# Fitting a nanobody to a helix and strand surface

A protein surface where helices meet a β-strand poses a mixed chemical problem. Nonpolar side chains favor burial, charged ones need water or a partner, and exposed backbone offers hydrogen bonds only at the proper distance and angle. Our target, an antibiotic biosynthesis monooxygenase from Propionibacteriales, presents all three to a nanobody. Every structure and outcome here comes from computational prediction, and none has been confirmed by experiment.

Target sequence: MEGHGIVLFVSFTARPGRAQDLQEELLALSEASLREPGCHAYLVHADLEDESRVWLYEHWASEEALHEHDQTAHVAAFVAKLPKLTEAGFDRWETALVRPD

Starting nanobody: EVQLQASGGGFVQPGGSLRLSCAASGYTGSIFLMGWFRQAPGKEREFVSAISTRGGPATYYADSVKGRFTISRDNSKNTVYLQMNSLRAEDTATYYCAPLGGWFSSSSTERYDYWGQGTQVTVSS

Predicted structure:
Amino acid sequence: MEGHGIVLFVSFTARPGRAQDLQEELLALSEASLREPGCHAYLVHADLEDESRVWLYEHWASEEALHEHDQTAHVAAFVAKLPKLTEAGFDRWETALVRPD
Amino acid sequence: EVQLQASGGGFVQPGGSLRLSCAASGYTGSIFLMGWFRQAPGKEREFVSAISTRGGPATYYADSVKGRFTISRDNSKNTVYLQMNSLRAEDTATYYCAPLGGWFSSSSTERYDYWGQGTQVTVSS
């Protein structure tokens, strides 16, 4: 698999009563992240069964692009808010696309 | 699972310095963001600082500690450090380390049991 970059699936569990706040902060983070040159996708998904769960789908051009993203002010601002929004931070899975044929 | 041990607390005068350590053991390979938190009596736990464990380090700080605290890591020892300078009375708290991100099995509010005992920092004349 060459040249496809890195896809992240991320799961957050919001503190009680904070799911909408978490979604709003993730949407702001998404808007800023989509302006980064190496960002192909940054999508916020609400879990259909567990209202406290919010999913994030990210697609980065490369490990370097992801590393540059981690250095941004908008990521730093979001990380500082995590303890108020979630009980245990987040889970993240790094993946690569498996292509048909 | 993962066990985290915070240490290095103590008594210091205002303006003094301390260095905290957070040693990780057990299954640590999936942890990519480690954090320091603190809790004073009668207050909620609050975020202090975080560092990525992979790649070139990304560091994060609460506004109240920026410029005074520095987070760092030694991946060969699975240890994260918090250098606390210019300490003030309001920094008095029990300090805890915990993972903020990584690959995990699903869990509820007790994931990792990461809050442990913490280490006490007391800044007083």

Numbering runs sequentially along each chain, without an antibody numbering scheme. Mutations are always in the binder, and each round is compared with the current lead, the best design so far.

At the start, binder framework residues Phe37, Phe47 and Tyr60 cover the target's helical surface, including Val75, Val79 and Pro83. CDR3 runs along the target strand at Phe90, while Arg54 in CDR2 forms a salt bridge with target Glu94.

## Round 1: p.Gly101Lys/p.Phe104Tyr

Both positions lie in CDR3, where Gly101 grazes target Phe90 and Phe104 rests on target Asp91. The variant is less likely to bind, by the model, and is dropped. It has no reliable pose, so we cannot inspect its contacts or apportion blame.

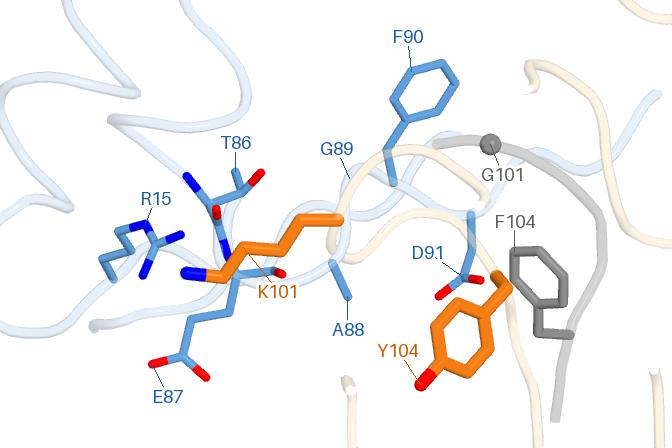
p.Gly101Lys/p.Phe104Tyr laid onto the earlier pose near target Phe90 and Asp91, with old side chains gray, new ones orange and target residues blue. In every panel, a dashed line is a polar contact in that particular model; only those that persist from model to model count as bonds in the text.

## Round 2: p.Gly102Ile

Gly102 in CDR3 makes a backbone hydrogen bond with target Phe90. With isoleucine, the modelled interaction is about as strong, and the lead stays. The pose shifts: Ile102 keeps that bond, the backbones of binder residues 102 and 104 pair with target Arg92, and binder Trp103 reaches target Glu94. Backbone pairing needs no particular side chain, which may explain the tolerance.

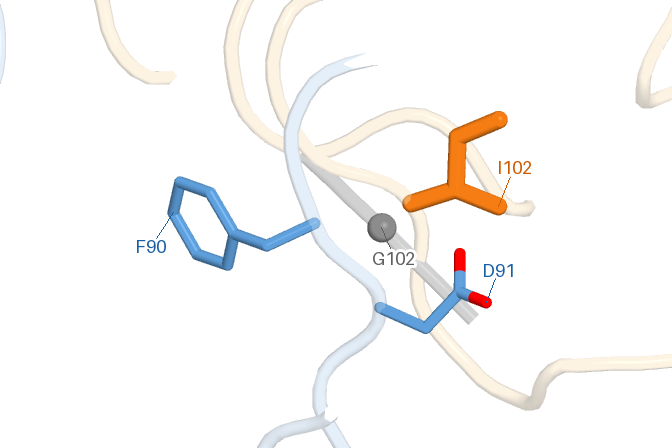
p.Gly102Ile beside target Phe90 and Asp91.

## Round 3: p.Gly101Tyr

Gly101, lightly touching target Phe90, now changes alone. The modelled interaction gets weaker, and tyrosine is rejected. No dependable pose emerges. Glycine takes little room and allows unusual backbone angles, and the loop may need either property here.

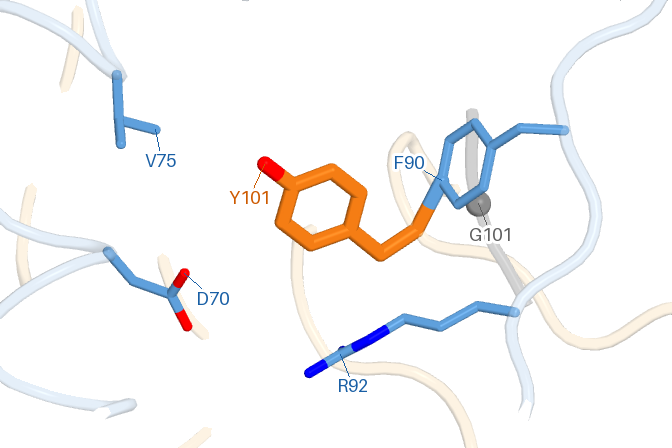
p.Gly101Tyr among target Asp70, Val75, Phe90 and Arg92.

## Round 4: p.Arg54Tyr/p.Gly101Trp/p.Arg111Lys

Arg54 supplies the salt bridge to target Glu94, while Gly101 and Arg111 in CDR3 brush target Phe90 and Ala88, respectively. By the model, this combination is less likely to bind, and it is discarded. Its placement is uncertain. Losing the charge pair could matter, but every variant with a large residue at 101 has fared worse.

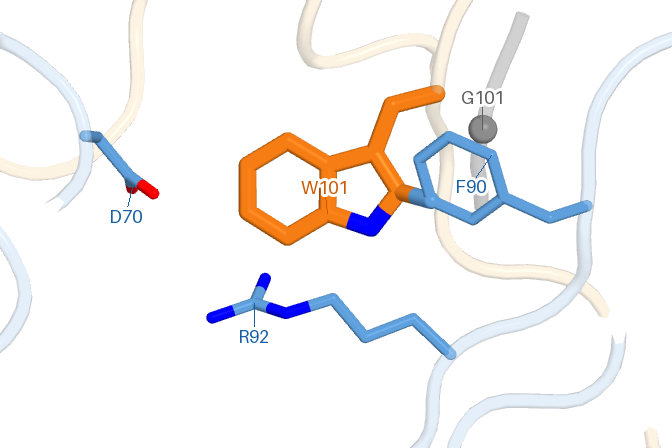
p.Gly101Trp near target Asp70, Phe90 and Arg92.

## Round 5: p.Pro57Asp/p.Gly102Phe

Pro57 in CDR2 skims target Gln71, and Gly102 pairs with the backbone of target Phe90. Predicted binding is essentially unchanged, so neither mutation is kept. Asp57 only skims target His67 and Gln71. In a shifted pose, Phe102 bonds to the backbones of target Phe90 and Arg92, and binder Trp103 and Phe104 gain packing on target Glu94 and Trp93. As with isoleucine, extra contacts bring no net benefit.

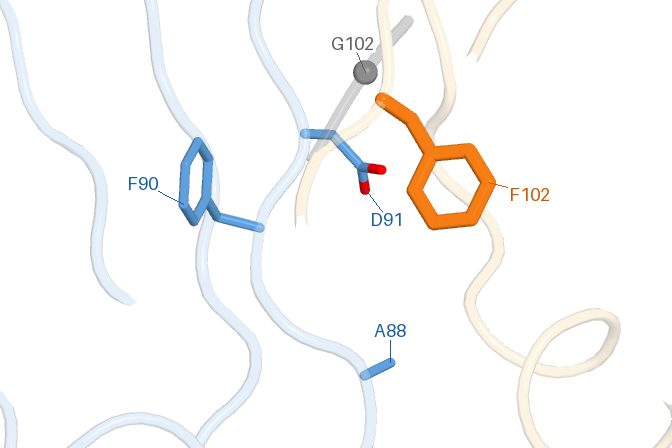
p.Gly102Phe near target Ala88, Phe90 and Asp91.

## Round 6: p.Phe104Arg

Phe104 lays a neutral ring against target Asp91. With arginine the modelled interaction gets stronger, and this becomes the current lead. The pose shifts, and Arg104 forms a salt bridge with Asp91, packs against it and target Trp93, and hydrogen-bonds through its backbone to target Arg92 and Trp93. Binder Trp103 also reaches target Glu94. Since similar backbone pairing brought no gain in round 2, the charge pair is a plausible cause.

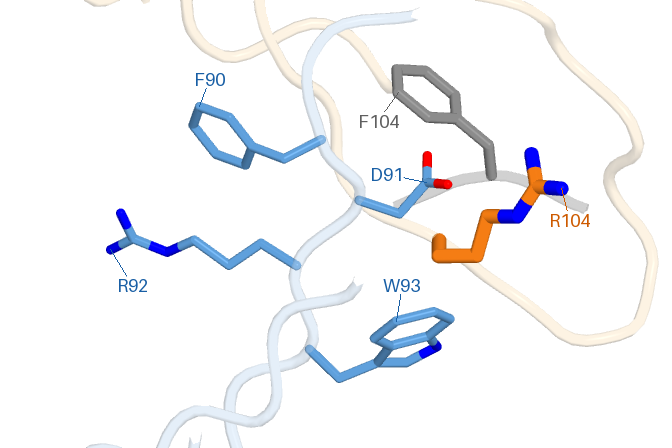
p.Phe104Arg along target Phe90, Asp91, Arg92 and Trp93.

## Round 7: p.Leu33Phe

Leu33 in CDR1 nestles against target Val79 and Phe90, spanning helix and strand. The variant is far less likely to bind, by the model, so leucine stays. No trustworthy pose is found. Phenylalanine is also nonpolar, which suggests that its broad, rigid ring is the wrong shape for this space.

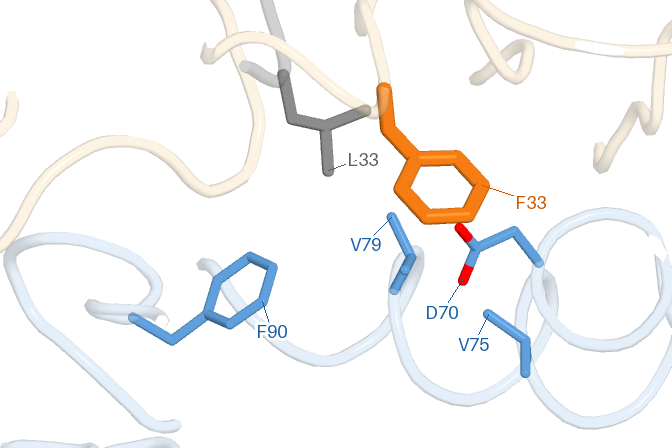
p.Leu33Phe among target Asp70, Val75, Val79 and Phe90.

## Round 8: p.Ser52Thr

Ser52 in CDR2 has no persistent contact with the target. Threonine leaves the modelled interaction about the same and is not adopted. It makes no lasting contact either, which fits the outcome, although binder Trp103 loses target Glu94 and binder Arg104 loses its backbone bond to target Arg92.

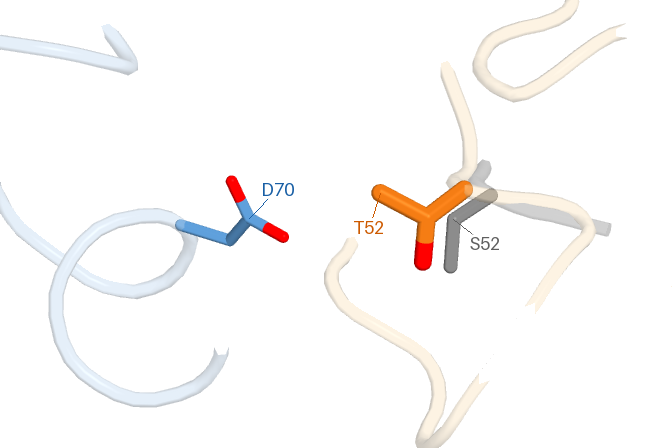
p.Ser52Thr near target Asp70.

## Round 9: p.Phe32Leu/p.Gly102Pro/p.Arg104Asn

Phe32 in CDR1 lies against target Phe90 and Arg92, whose backbones pair with Gly102, and Arg104 holds the salt bridge to target Asp91. The modelled interaction weakens, and the lead is retained. The variant cannot be placed with confidence. Proline lacks the amide hydrogen used in strand pairing, leucine offers less surface and asparagine has no charge, so any of them could contribute.

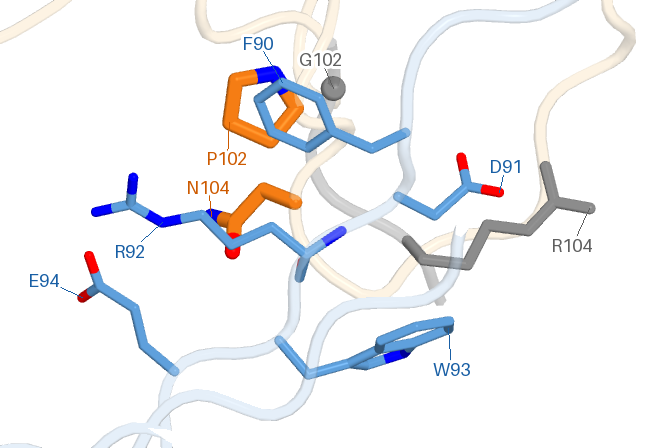
p.Gly102Pro/p.Arg104Asn laid onto the earlier pose beside target residues Phe90 to Glu94.

## Round 10: p.Leu100Arg/p.Arg104Tyr

Leu100 in CDR3 makes a backbone bond with target Phe90, and Arg104 engages target Asp91, Arg92 and Trp93. The model makes this pair far less likely to bind, and it is set aside. Without a settled pose, we can only infer that a charge at 100 suits the nonpolar surroundings poorly, or that the lost salt bridge matters.

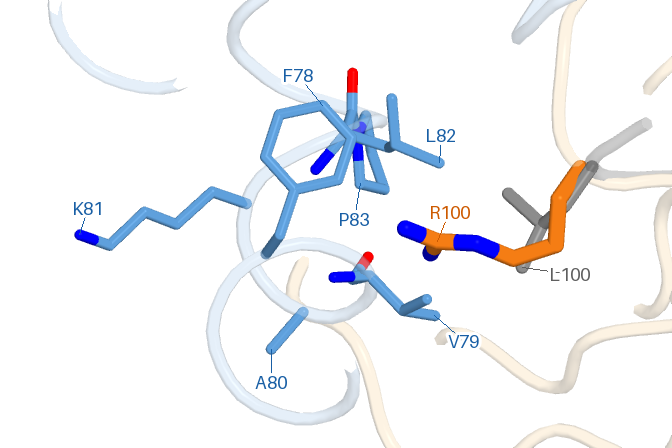
p.Leu100Arg laid onto the earlier pose near target Val79, Leu82 and Pro83.

## Round 11: p.Phe32Tyr/p.Gly56Lys/p.Trp103Arg

Phe32 contacts target Phe90 and Arg92, Gly56 in CDR2 grazes target His67, and Trp103 in CDR3 leans on target Arg92 and Glu94. The result is more likely to bind, by the model, and all three enter the lead.

Tyr32 now packs on target Arg92 and Glu94, Arg103 lies on target Trp93, and Lys56 brushes target His67 and Gln71. Binder Pro57 gains a backbone hydrogen bond to Gln71, while binder Arg104 loses its backbone bond to Arg92. Arginine stacks well on aromatic rings and tyrosine suits polar neighbors, but no single mutation can be credited.

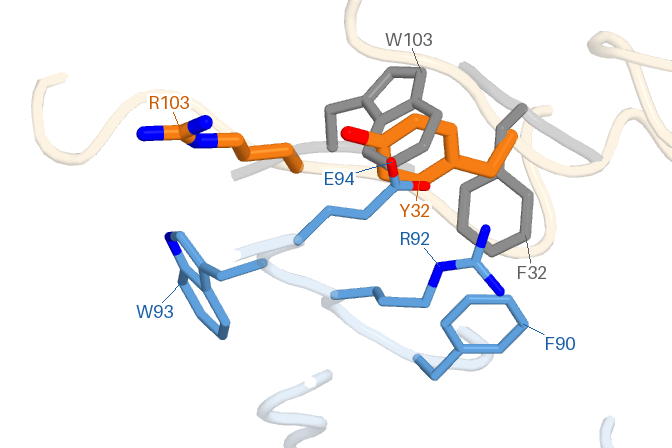
p.Phe32Tyr and p.Trp103Arg beside target Phe90, Arg92, Trp93 and Glu94.

## Round 12: p.Tyr32Phe/p.Arg103Thr/p.Arg111Tyr

Tyr32 rests on target Arg92 and Glu94, Arg103 rests on target Trp93, and Arg111 has no stable partner. The modelled interaction gets weaker, so the lead stands. In the shifted pose, Phe32 keeps only Arg92, Thr103 barely reaches Arg92, and Tyr111 finds no partner. Binder Arg104 also stops packing on target Asp91. Thinner coverage of the strand is a likely explanation.

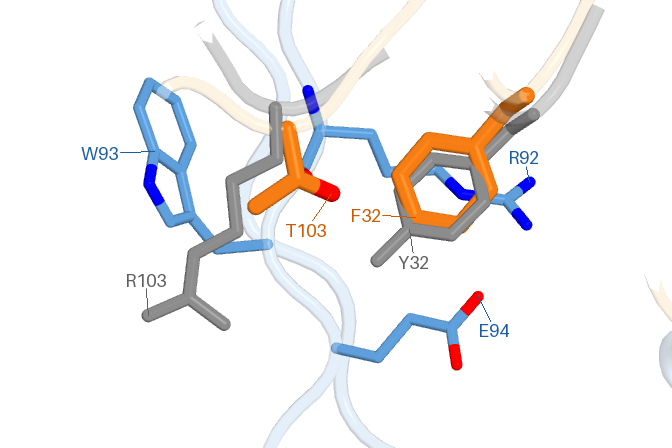
p.Tyr32Phe and p.Arg103Thr near target Arg92, Trp93 and Glu94.

## Round 13: p.Tyr112Leu

Tyr112 in CDR3 makes no regular contact with the target. By the model, leucine leaves the chance of binding about level, and it is not retained. Leu112 also stays clear of the interface, consistent with the outcome, though binder Arg54 now approaches the like charge of target Arg92.

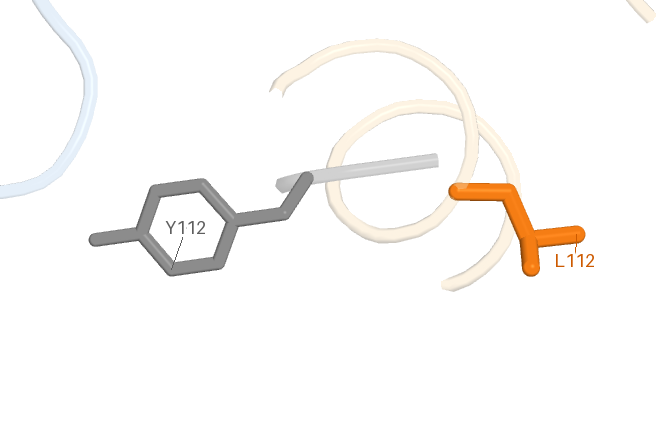
p.Tyr112Leu with the old binder laid onto the new pose, and no target residue close enough to draw.

## Round 14: p.Arg111Gly

Arg111 lacks a steady target partner in the current lead. Removing its side chain makes no real difference to the modelled interaction, and arginine stays. Gly111 lightly touches target Glu87 and Ala88, and binder Arg104 gains a hydrogen bond to the backbone of target Phe90. Arg111 appears dispensable in this background.

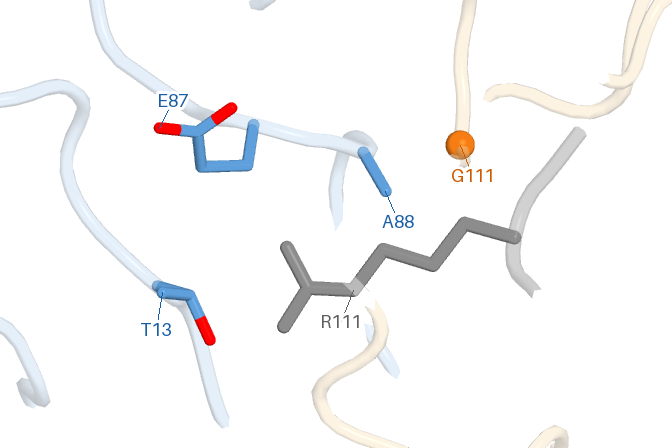
p.Arg111Gly near target Thr13, Glu87 and Ala88.

## Round 15: p.Ser52Thr

Ser52 still has no persistent target contact, but the lead now includes the mutations of round 11. The modelled interaction gets stronger, and Thr52 is carried forward. Threonine just touches target Asp70, and binder Tyr32 gains a hydrogen bond to that residue, although binder Arg54 sits close to the like charge of target Arg92. The added methyl group may help position Tyr32. In round 8, residue 32 was phenylalanine, with no hydroxyl to offer, which could explain the different outcomes.

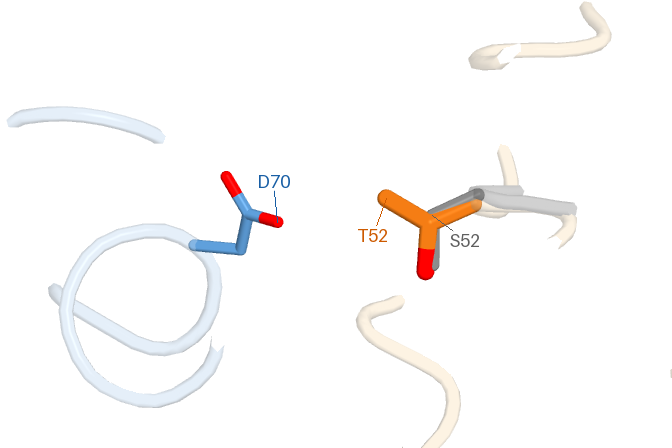
p.Ser52Thr beside target Asp70.

## Round 16: p.Pro57Leu/p.Leu100Lys

Pro57 hydrogen-bonds through its backbone to target Gln71, and Leu100 pairs with the backbone of target Phe90. This variant is far less likely to bind, by the model, and is abandoned. No reliable pose remains. Both variants with a positive charge at 100 have suffered heavily, suggesting a cost for burying it, though each carries another mutation and losing proline could loosen CDR2.

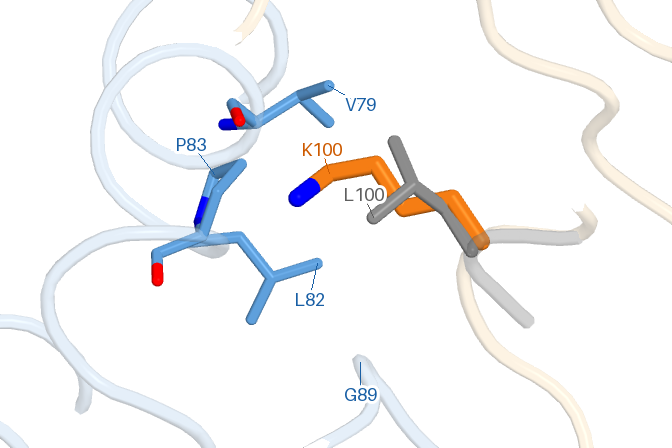
p.Leu100Lys laid onto the earlier pose near target Val79, Leu82, Pro83 and Gly89.

## Round 17: p.Leu100Met/p.Arg104Phe

Leu100 bonds to the backbone of target Phe90, while Arg104 now bonds to the backbone of target Ala88 and keeps its salt bridge with target Asp91. The modelled interaction strengthens, giving a new lead with both mutations.

Met100 preserves the backbone bond and adds packing on target Leu82 and Pro83, as suits a flexible, nonpolar chain. Phe104 only grazes target Phe90 and Asp91. In this design, binder Arg111 supplies the Asp91 salt bridge and the Ala88 hydrogen bond, which may make Arg104 unnecessary. Neither mutation is tested alone here.

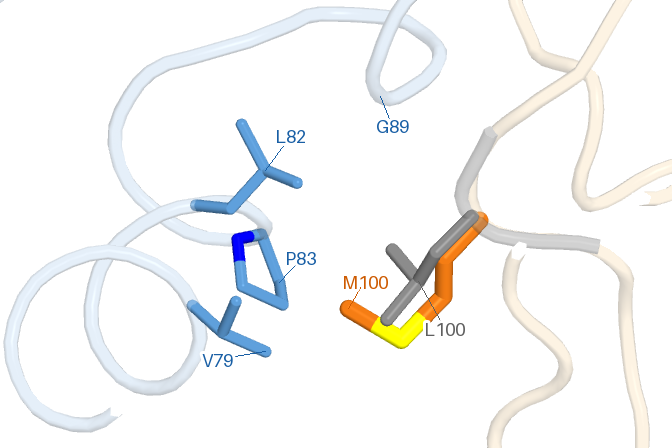
p.Leu100Met among target Val79, Leu82, Pro83 and Gly89.

## Round 18: p.Ala58Pro

Ala58 in CDR2 sits against target Asp70. With proline, the modelled interaction gets far weaker, and alanine is kept. Pro58 still touches Asp70, but binder Tyr32 loses its packing there and binder Pro57 loses its bond to target Gln71. Consecutive prolines probably distort the loop, and a new contact between binder Tyr112 and target Glu87 does not compensate.

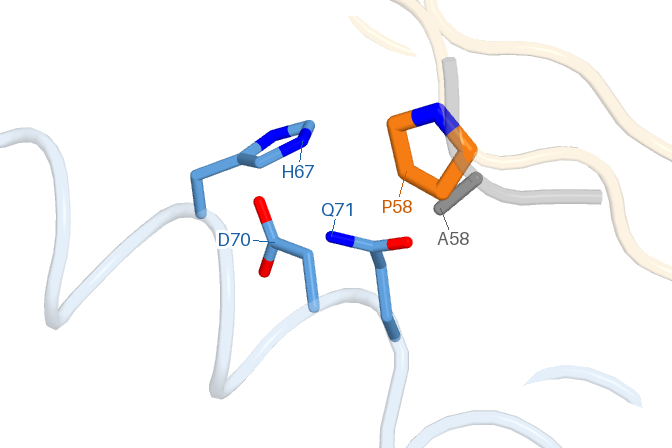
p.Ala58Pro near target His67, Asp70 and Gln71.

## Round 19: p.Leu33Phe

Leu33 still spans target Val79 and Phe90. The phenylalanine variant is less likely to bind, by the model, and leucine remains. Phe33 retains Phe90 but loses Val79, which binder Phe47 picks up. Together with round 7, this suggests that leucine better fits the junction of helix and strand.

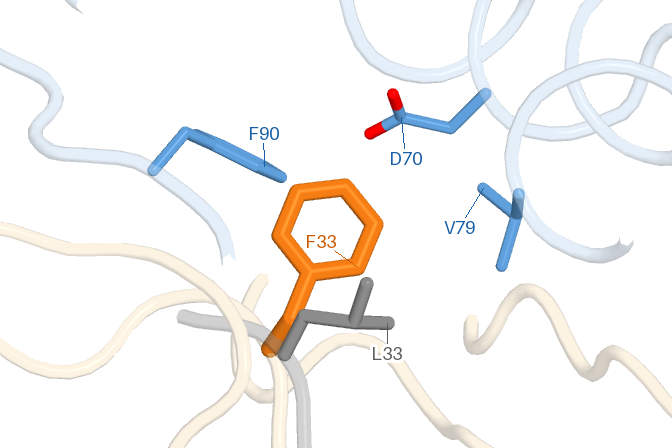
p.Leu33Phe beside target Asp70, Val79 and Phe90.

## The resulting design

The best design comes from round 17 and carries p.Phe32Tyr/p.Ser52Thr/p.Gly56Lys/p.Leu100Met/p.Trp103Arg, with position 104 back at its original phenylalanine. By the model, it is far more likely to bind than the starting nanobody, and its interface is predicted with confidence.

Final nanobody: EVQLQASGGGFVQPGGSLRLSCAASGYTGSIYLMGWFRQAPGKEREFVSAITTRGKPATYYADSVKGRFTISRDNSKNTVYLQMNSLRAEDTATYYCAPMGGRFSSSSTERYDYWGQGTQVTVSS

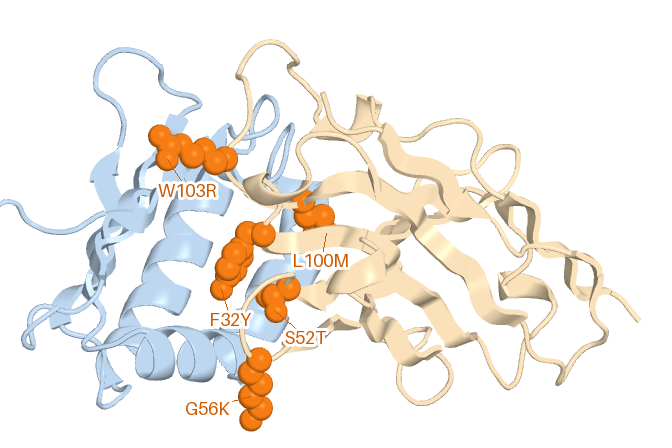
The whole final complex, with the target pale blue, the binder pale orange and side chains that differ from the start as orange spheres.

## What this target wants from a binder

The predictions favor nonpolar cover for the target's helical patch and nearby Phe90. Binder Leu33 spans Val79 and Phe90, Met100 reaches Leu82 and Pro83, and the unmutated framework aromatics Phe37, Phe47 and Tyr60 cover the surface from Val75 to Pro83.

Along the target strand, they favor backbone pairing from binder positions 100 and 102, with arginines for the exposed side chains: binder Arg54 at target Glu94, Arg103 on Trp93, and Arg104 or Arg111 at Asp91, depending on the background. Around target Asp70 and Gln71, they favor binder Tyr32 as a hydrogen-bond donor, supported by Thr52 and a CDR2 that keeps Pro57 and Ala58.

The clearest things to avoid in the binder are phenylalanine at 33, proline at 58 and bulk at 101. Positive charge at 100 and proline at 102 also look unfavorable in the predictions, although those appear only alongside other mutations.